Mutating a minibinder against an archaeal rhodanese domain

The target is a rhodanese domain-containing protein from Archaea, and the sequence here may be just one domain of it.

Target sequence: MPKSSPTISMDELRKLITTKQKYALIDVREPHELQFGMIPTAKNLPLTELPLALTLSDTEFKARYRFKKPTAKDTLILYCRTGGRSERAALFMRGKGYAARNYKGSIWEWSTIDPSVKRYGPEPRH

Starting 66-residue minibinder: QHHSSESAASALLEEDEYLLKILQALWIILFFLKKNAKNPEERERLRKAMEIVLDMWIEVNERKEQ

Modelled complex:
């Protein structure tokens, strides 16, 4: 198993969103999963695109993804359906020098407080 | 003055750099195969293959950090 990345709790993330602190929130799910809702302020960057996306210039990145490419100074938070893909994303981004944290609860947990987000797929283990 | 130790350490770093390039190339191949996949089942198999490559990539990066 890969080394664990630092995490952020649901309450910490909610606080960042409600106080409008500066952060980047990245949803690393595949596009077809977005039909089940996204966490507020999130931008989608699928895990399968992430390594290539980082090779783009700032201009190319913004043109393709429609948001500013995160920098190493940004608070970077990643999530997915249940935390597995976003753990990989956070570890990869930290290897590239980013201050990345995993919202491990992801969509599965967020659905307990946000009716615009729905659970789908198999129940996560443990 | 241990020239052989320094040379061996330099060679190991070069091997990890080369391995990262191979993993990146493999990633690119899988990315385009997945993009052109004919059906959802093939796309999911390719996605899982990409996760395996990413785990290897993370491991090599962690070696370099130590």

The site is mostly helical. The target's Leu47, Pro51, Leu52, Leu91 and Phe92 offer a nonpolar surface, accompanied by Thr48 and the charged Glu30, Glu49, Arg88 and Lys96. The binder meets it with two helices.

Every structure and outcome here is computed rather than measured, each effect coming from a comparison of predicted interfaces. Each mutant is built on, and judged against, the best design so far, called the incumbent.

The thing to know about L54E is that it is predicted to weaken the interaction greatly. Leu54, on the binder's second helix, rests against the target's Leu47 and Phe92, and the mutant cannot be placed reliably. Burying a charge among those nonpolar groups is probably too costly.

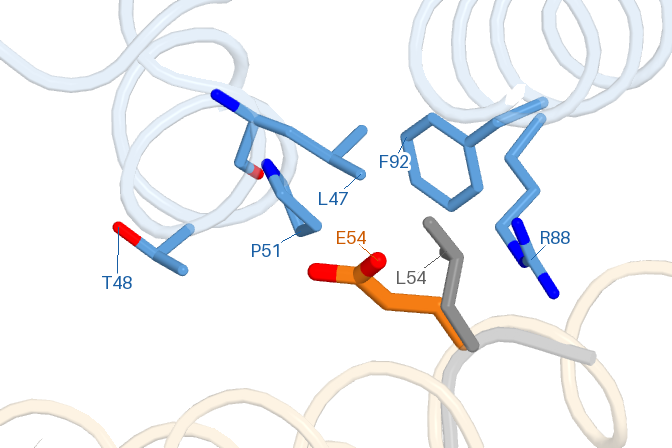
L54E laid onto the earlier pose, with the old side chain gray, the new one orange, and target residues including Leu47 and Phe92 blue. Here and below, any dashes link polar atoms that lie close in one sampled model; some don't hold up in repeat predictions, and the text doesn't count them.

As long as E62I is included, the binder is expected to underperform the incumbent. Late in the second helix, glutamate and isoleucine both touch the target's Lys3, so the contacts do not explain the loss.

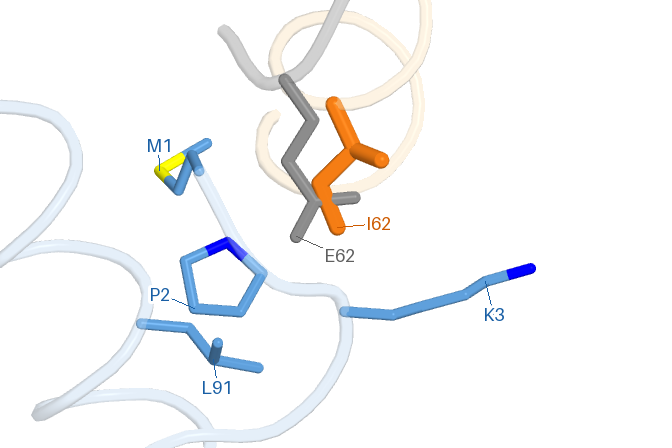
E62I with target residues Pro2, Lys3 and Leu91.

Following D55E, the target is predicted to be bound far worse. The binder's Asp55 forms a salt bridge with the target's Arg88, while the mutant's pose is uncertain. Glutamate keeps the charge but adds a methylene, which suggests that reach matters here.

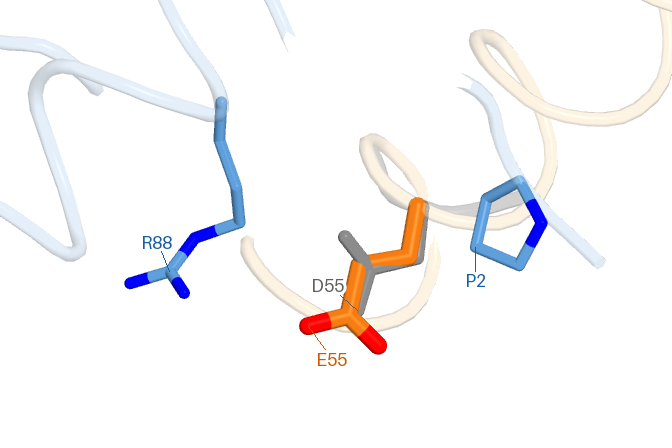
D55E with target residues Pro2 and Arg88.

In the modelled complex, R47K+E51S+D55I is a strongly affinity-reducing change. The binder's Arg47 lies against the target's Glu30, and its Glu51 and Asp55 both pair with the target's Arg88. No dependable pose emerges for the mutant. Losing both acids is a plausible cause, though no mutation is isolated.

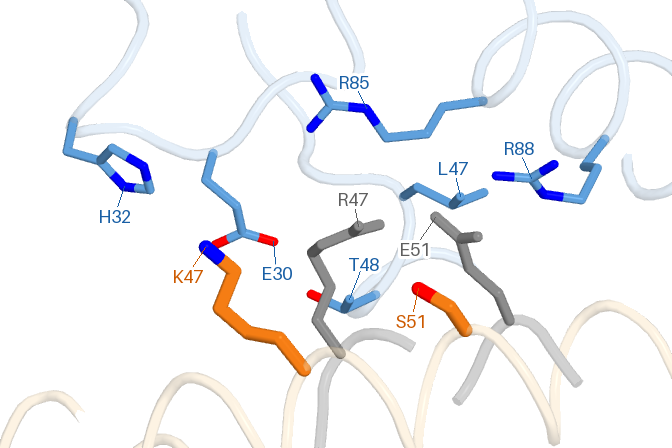
R47K and E51S with target residues including Glu30, Arg85 and Arg88.

Within the binder, F31Y+W57Y decreases predicted affinity. Phe31, on the first helix, meets the target's Glu49 and Leu52, while Trp57, on the second, meets its Pro51 and Phe92. Hydroxyls may suit these largely nonpolar contacts poorly, but the mutant's placement is too uncertain to tell.

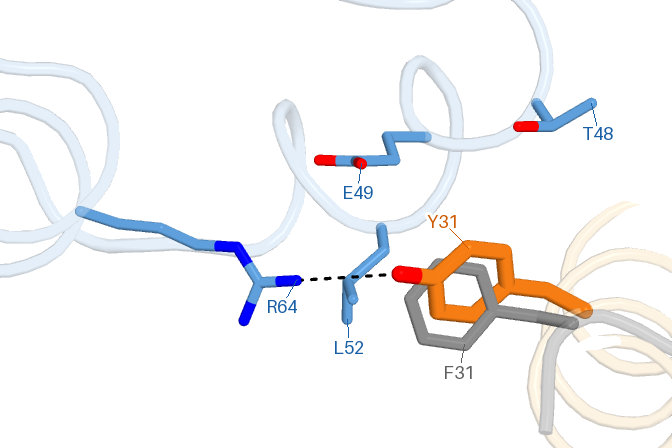
F31Y with target residues Thr48, Glu49, Leu52 and Arg64.

Here M50F raises predicted binding, and the mutant becomes the incumbent. On the second helix, methionine reaches only the target's Thr48, whereas phenylalanine also reaches Leu47 and Pro51, probably filling the nonpolar surface better. Other contacts shift too: the binder's Trp27 trades the target's Thr48 and Leu52 for Phe92.

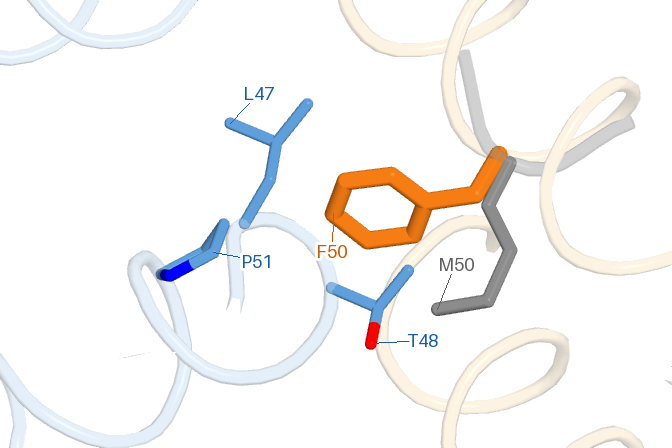
M50F with target residues Leu47, Thr48 and Pro51.

The thing to know about H2E+Q24F+E62Q is that it leaves the predicted interaction about the same, so it is not kept. Binder position 2 stays off the interface. Gln24 grazes the target's Lys96, whereas Phe24 lies on its Pro51 and Thr55, and the binder's Gln62 gains a hydrogen bond to the target's Lys3 backbone. Extra contacts need not add up to a gain.

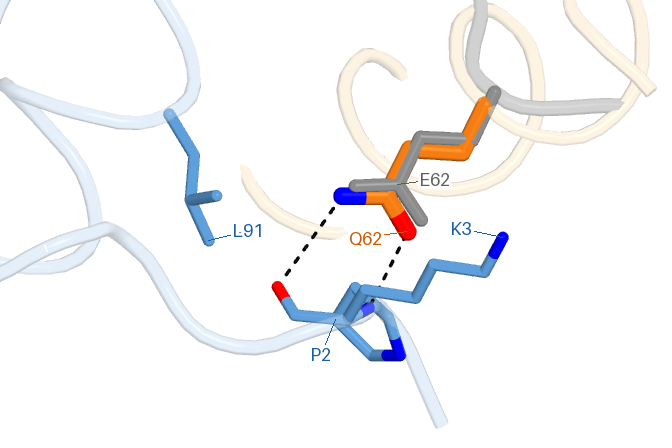
E62Q with target residues Pro2, Lys3 and Leu91.

With F32K included, the binder is expected to fall short of the incumbent. Phe32, on the first helix, leans on the target's Leu52, while lysine finds no lasting partner. The lost nonpolar contact is the likely cost.

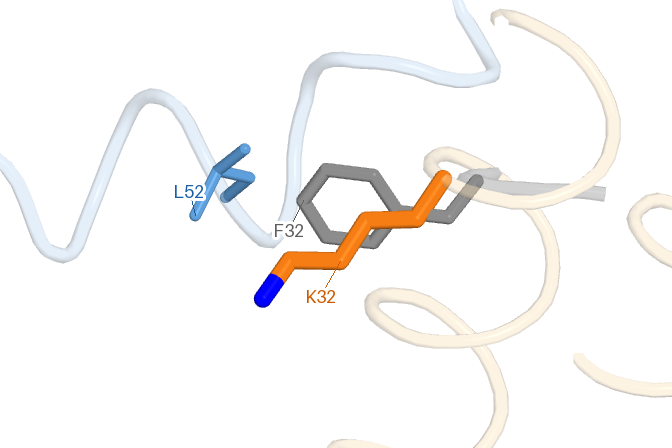
F32K with the target's Leu52.

Following F32R, the target is predicted to be bound less well. Arginine also gives up the target's Leu52, supporting the same reading. Both mutants also lose the contact between the binder's Arg47 and the target's Glu30, so the effect may not be purely local.

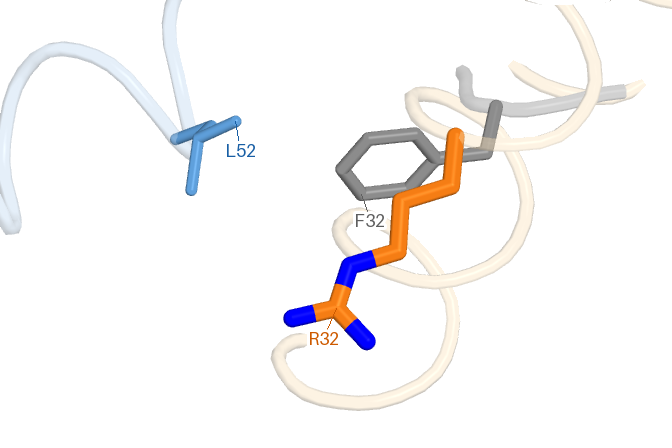
F32R with the target's Leu52.

For the complex, L26R+R43Y+R47K is computed to reduce affinity sharply. Binder position 26 has no steady contact either way, Tyr43 only brushes the target's Glu30, and Lys47 loses arginine's contact with that residue. The binder's Glu51 also loses its salt bridge to the target's Arg88, which may contribute despite a new bridge from Glu62 to the target's Lys3.

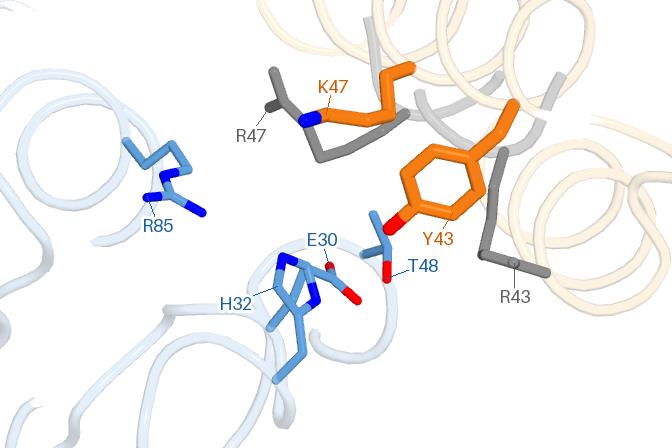
R47K and R43Y with target residues including Glu30, His32 and Arg85.

Within the binder, K34F+L54I+E62K increases predicted affinity, and all three are carried forward. Phe34, on the first helix, lies against the target's Glu30, where lysine made a salt bridge. Ile54 keeps the target's Leu47 and Arg88 but not Phe92, and Lys62 gives up glutamate's glancing contacts. Meanwhile the binder's Gln24 gains the target's Pro51 and Phe92, and Trp27 hydrogen-bonds to the target's Leu47 backbone. The first helix may sit better, but no single mutation can take the credit.

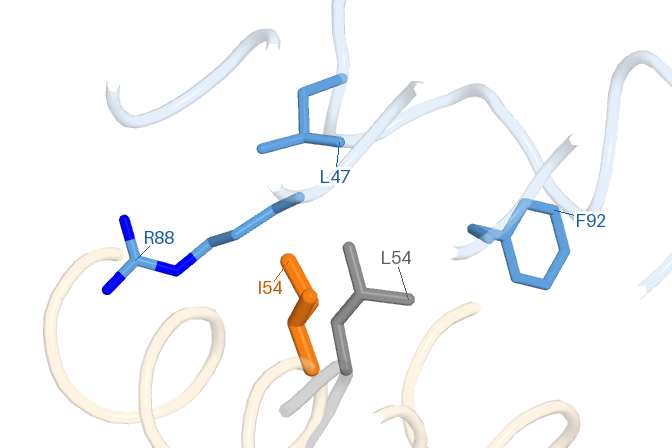
L54I with target residues Leu47, Arg88 and Phe92.

Here I28A+E51V lowers predicted binding steeply. Ile28, on the binder's first helix, covers the target's Pro51 and Leu52, and alanine loses both. Position 51 only skims the target's Arg88 before and after, so the lost packing at 28 is the likelier cause, though it is not tested alone.

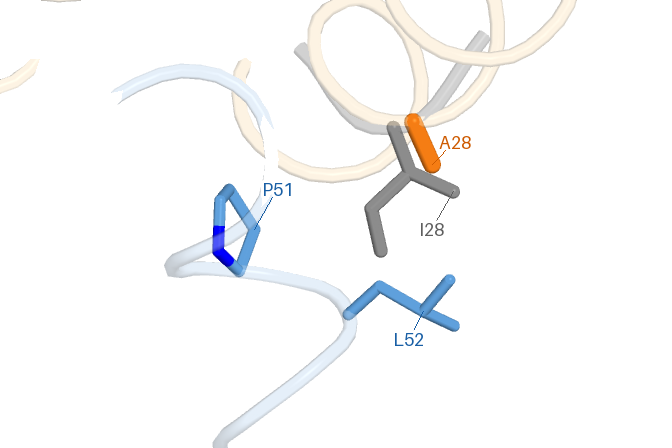
I28A with target residues Pro51 and Leu52.

The thing to know about I54W+I58Q is that it greatly weakens the modelled interaction. The binder's Ile54 touches the target's Leu47 and Arg88, and its Ile58 touches the target's Arg88 and Leu91. The mutant has no trustworthy pose. Tryptophan may be too bulky, glutamine too polar, or both.

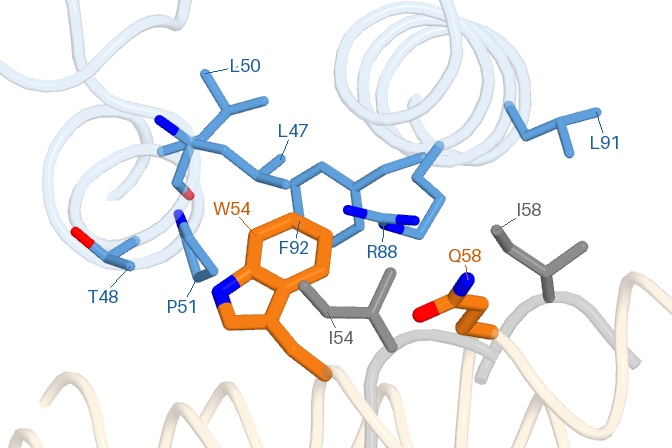
I54W and I58Q with target residues including Leu47, Arg88, Leu91 and Phe92.

As long as W27M+E44D is included, the binder is expected to outbind the incumbent, which it now replaces. Met27 keeps the target's Pro51 and Phe92 but drops tryptophan's contacts with Leu47, while position 44 stays off the interface. The binder's Phe50 now reaches the target's Leu47 and Pro51, and Gln24 swaps its packing for a hydrogen bond to that proline's backbone. The slimmer methionine may let its neighbours settle, although E44D could also contribute.

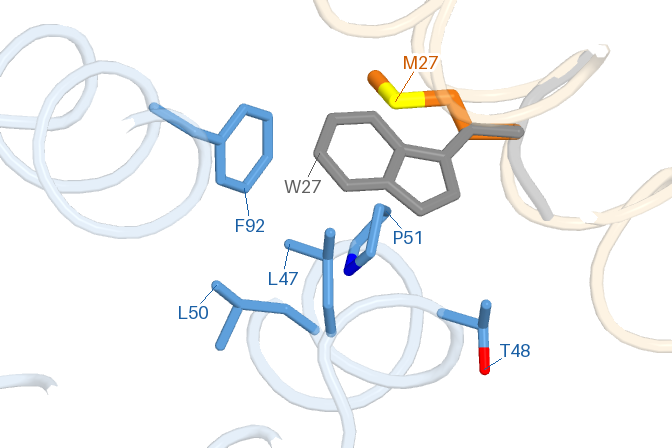
W27M with target residues including Leu47, Pro51 and Phe92.

Following I28V+E51F+K62Q, the target is predicted to be bound about as well as by the incumbent, which stays. Val28 preserves contact with the target's Pro51 and Leu52. Phe51 exchanges the target's Arg88 for Leu47 and Arg85, and Gln62 picks up the target's Pro2 and Lys3. The binder's Phe34 leaves the target's Glu30, so gains and losses may cancel.

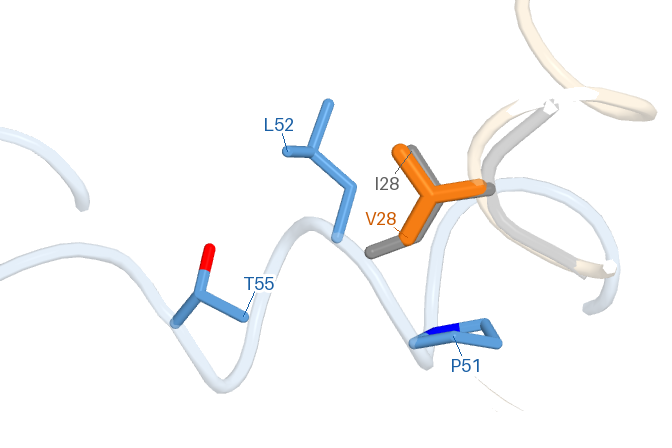
I28V with target residues Pro51, Leu52 and Thr55.

In the modelled complex, F50D+E51D is an affinity-reducing change. The binder's Phe50 spans the target's Leu47, Thr48 and Pro51, whereas aspartate scarcely reaches Thr48. Asp51 gains a salt bridge with the target's Arg88, apparently too little to repay the loss of the ring.

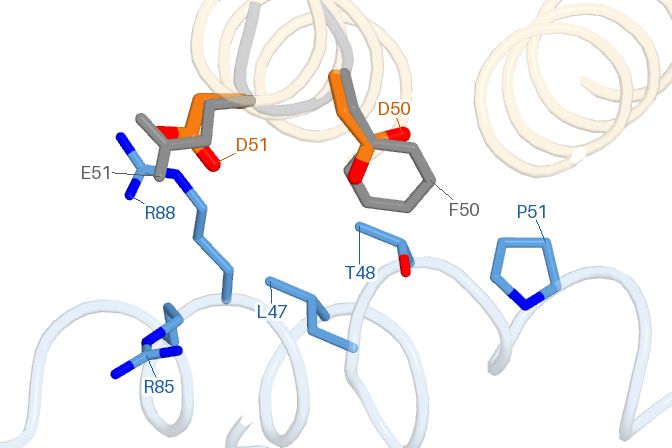
F50D and E51D with target residues including Leu47, Thr48, Pro51 and Arg88.

Within the binder, E6G does not appreciably alter predicted affinity and is not kept. Early in the first helix, neither residue makes steady contact with the target.

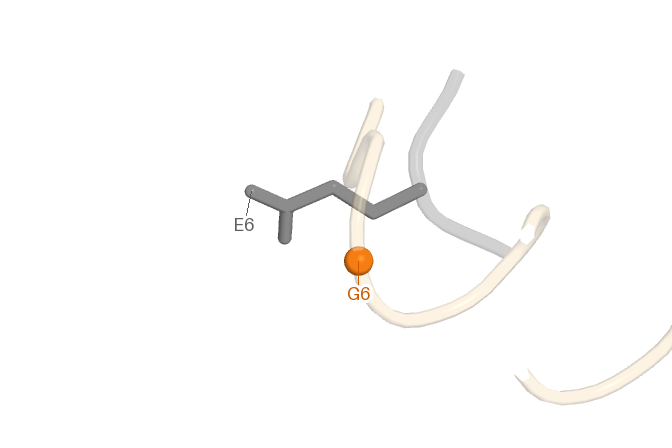
E6G, with no target residue close enough to be drawn.

The best design overall is the incumbent established by W27M+E44D. Relative to the start it carries W27M+K34F+E44D+M50F+L54I+E62K, and it is predicted to bind far better, with a confidently modelled interface.

Final sequence: QHHSSESAASALLEEDEYLLKILQALMIILFFLFKNAKNPEERDRLRKAFEIVIDMWIEVNKRKEQ

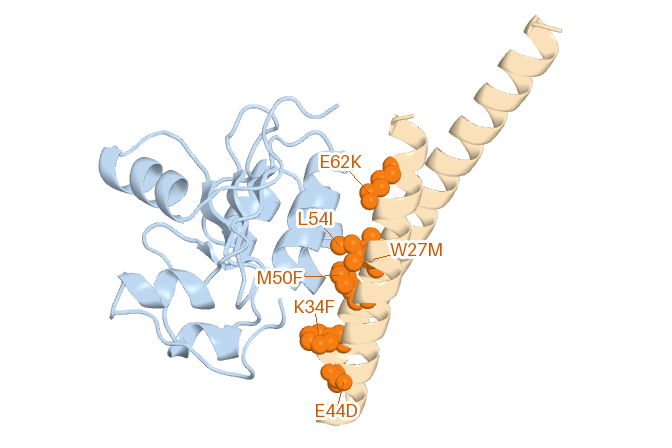
The final complex, with the target pale blue, the binder pale orange, and side chains that differ from the start as orange spheres.

The predictions favor a binder that covers the target's Leu47, Pro51, Leu52 and Phe92 with well-fitted nonpolar side chains. On the binder's first helix, Met27, Ile28, Phe31 and Phe32 supply these, while Gln24 hydrogen-bonds to the target's Pro51 backbone and Lys96, and Phe34 meets the target's Glu30. On the second helix, the predictions favor phenylalanine at 50, a medium aliphatic residue at 54, and aspartate at 55 to pair with the target's Arg88, with the binder's Trp57 and Ile58 completing the packing. Binder position 6 appears tolerant, and 62 follows no simple rule.

Single mutations argue against a positive charge at binder position 32, glutamate at 54 or 55, and isoleucine at 62. Combined mutations argue, less firmly, against alanine at 28, an acid at 50, great bulk at 54, and more polar residues at 31, 57 and 58.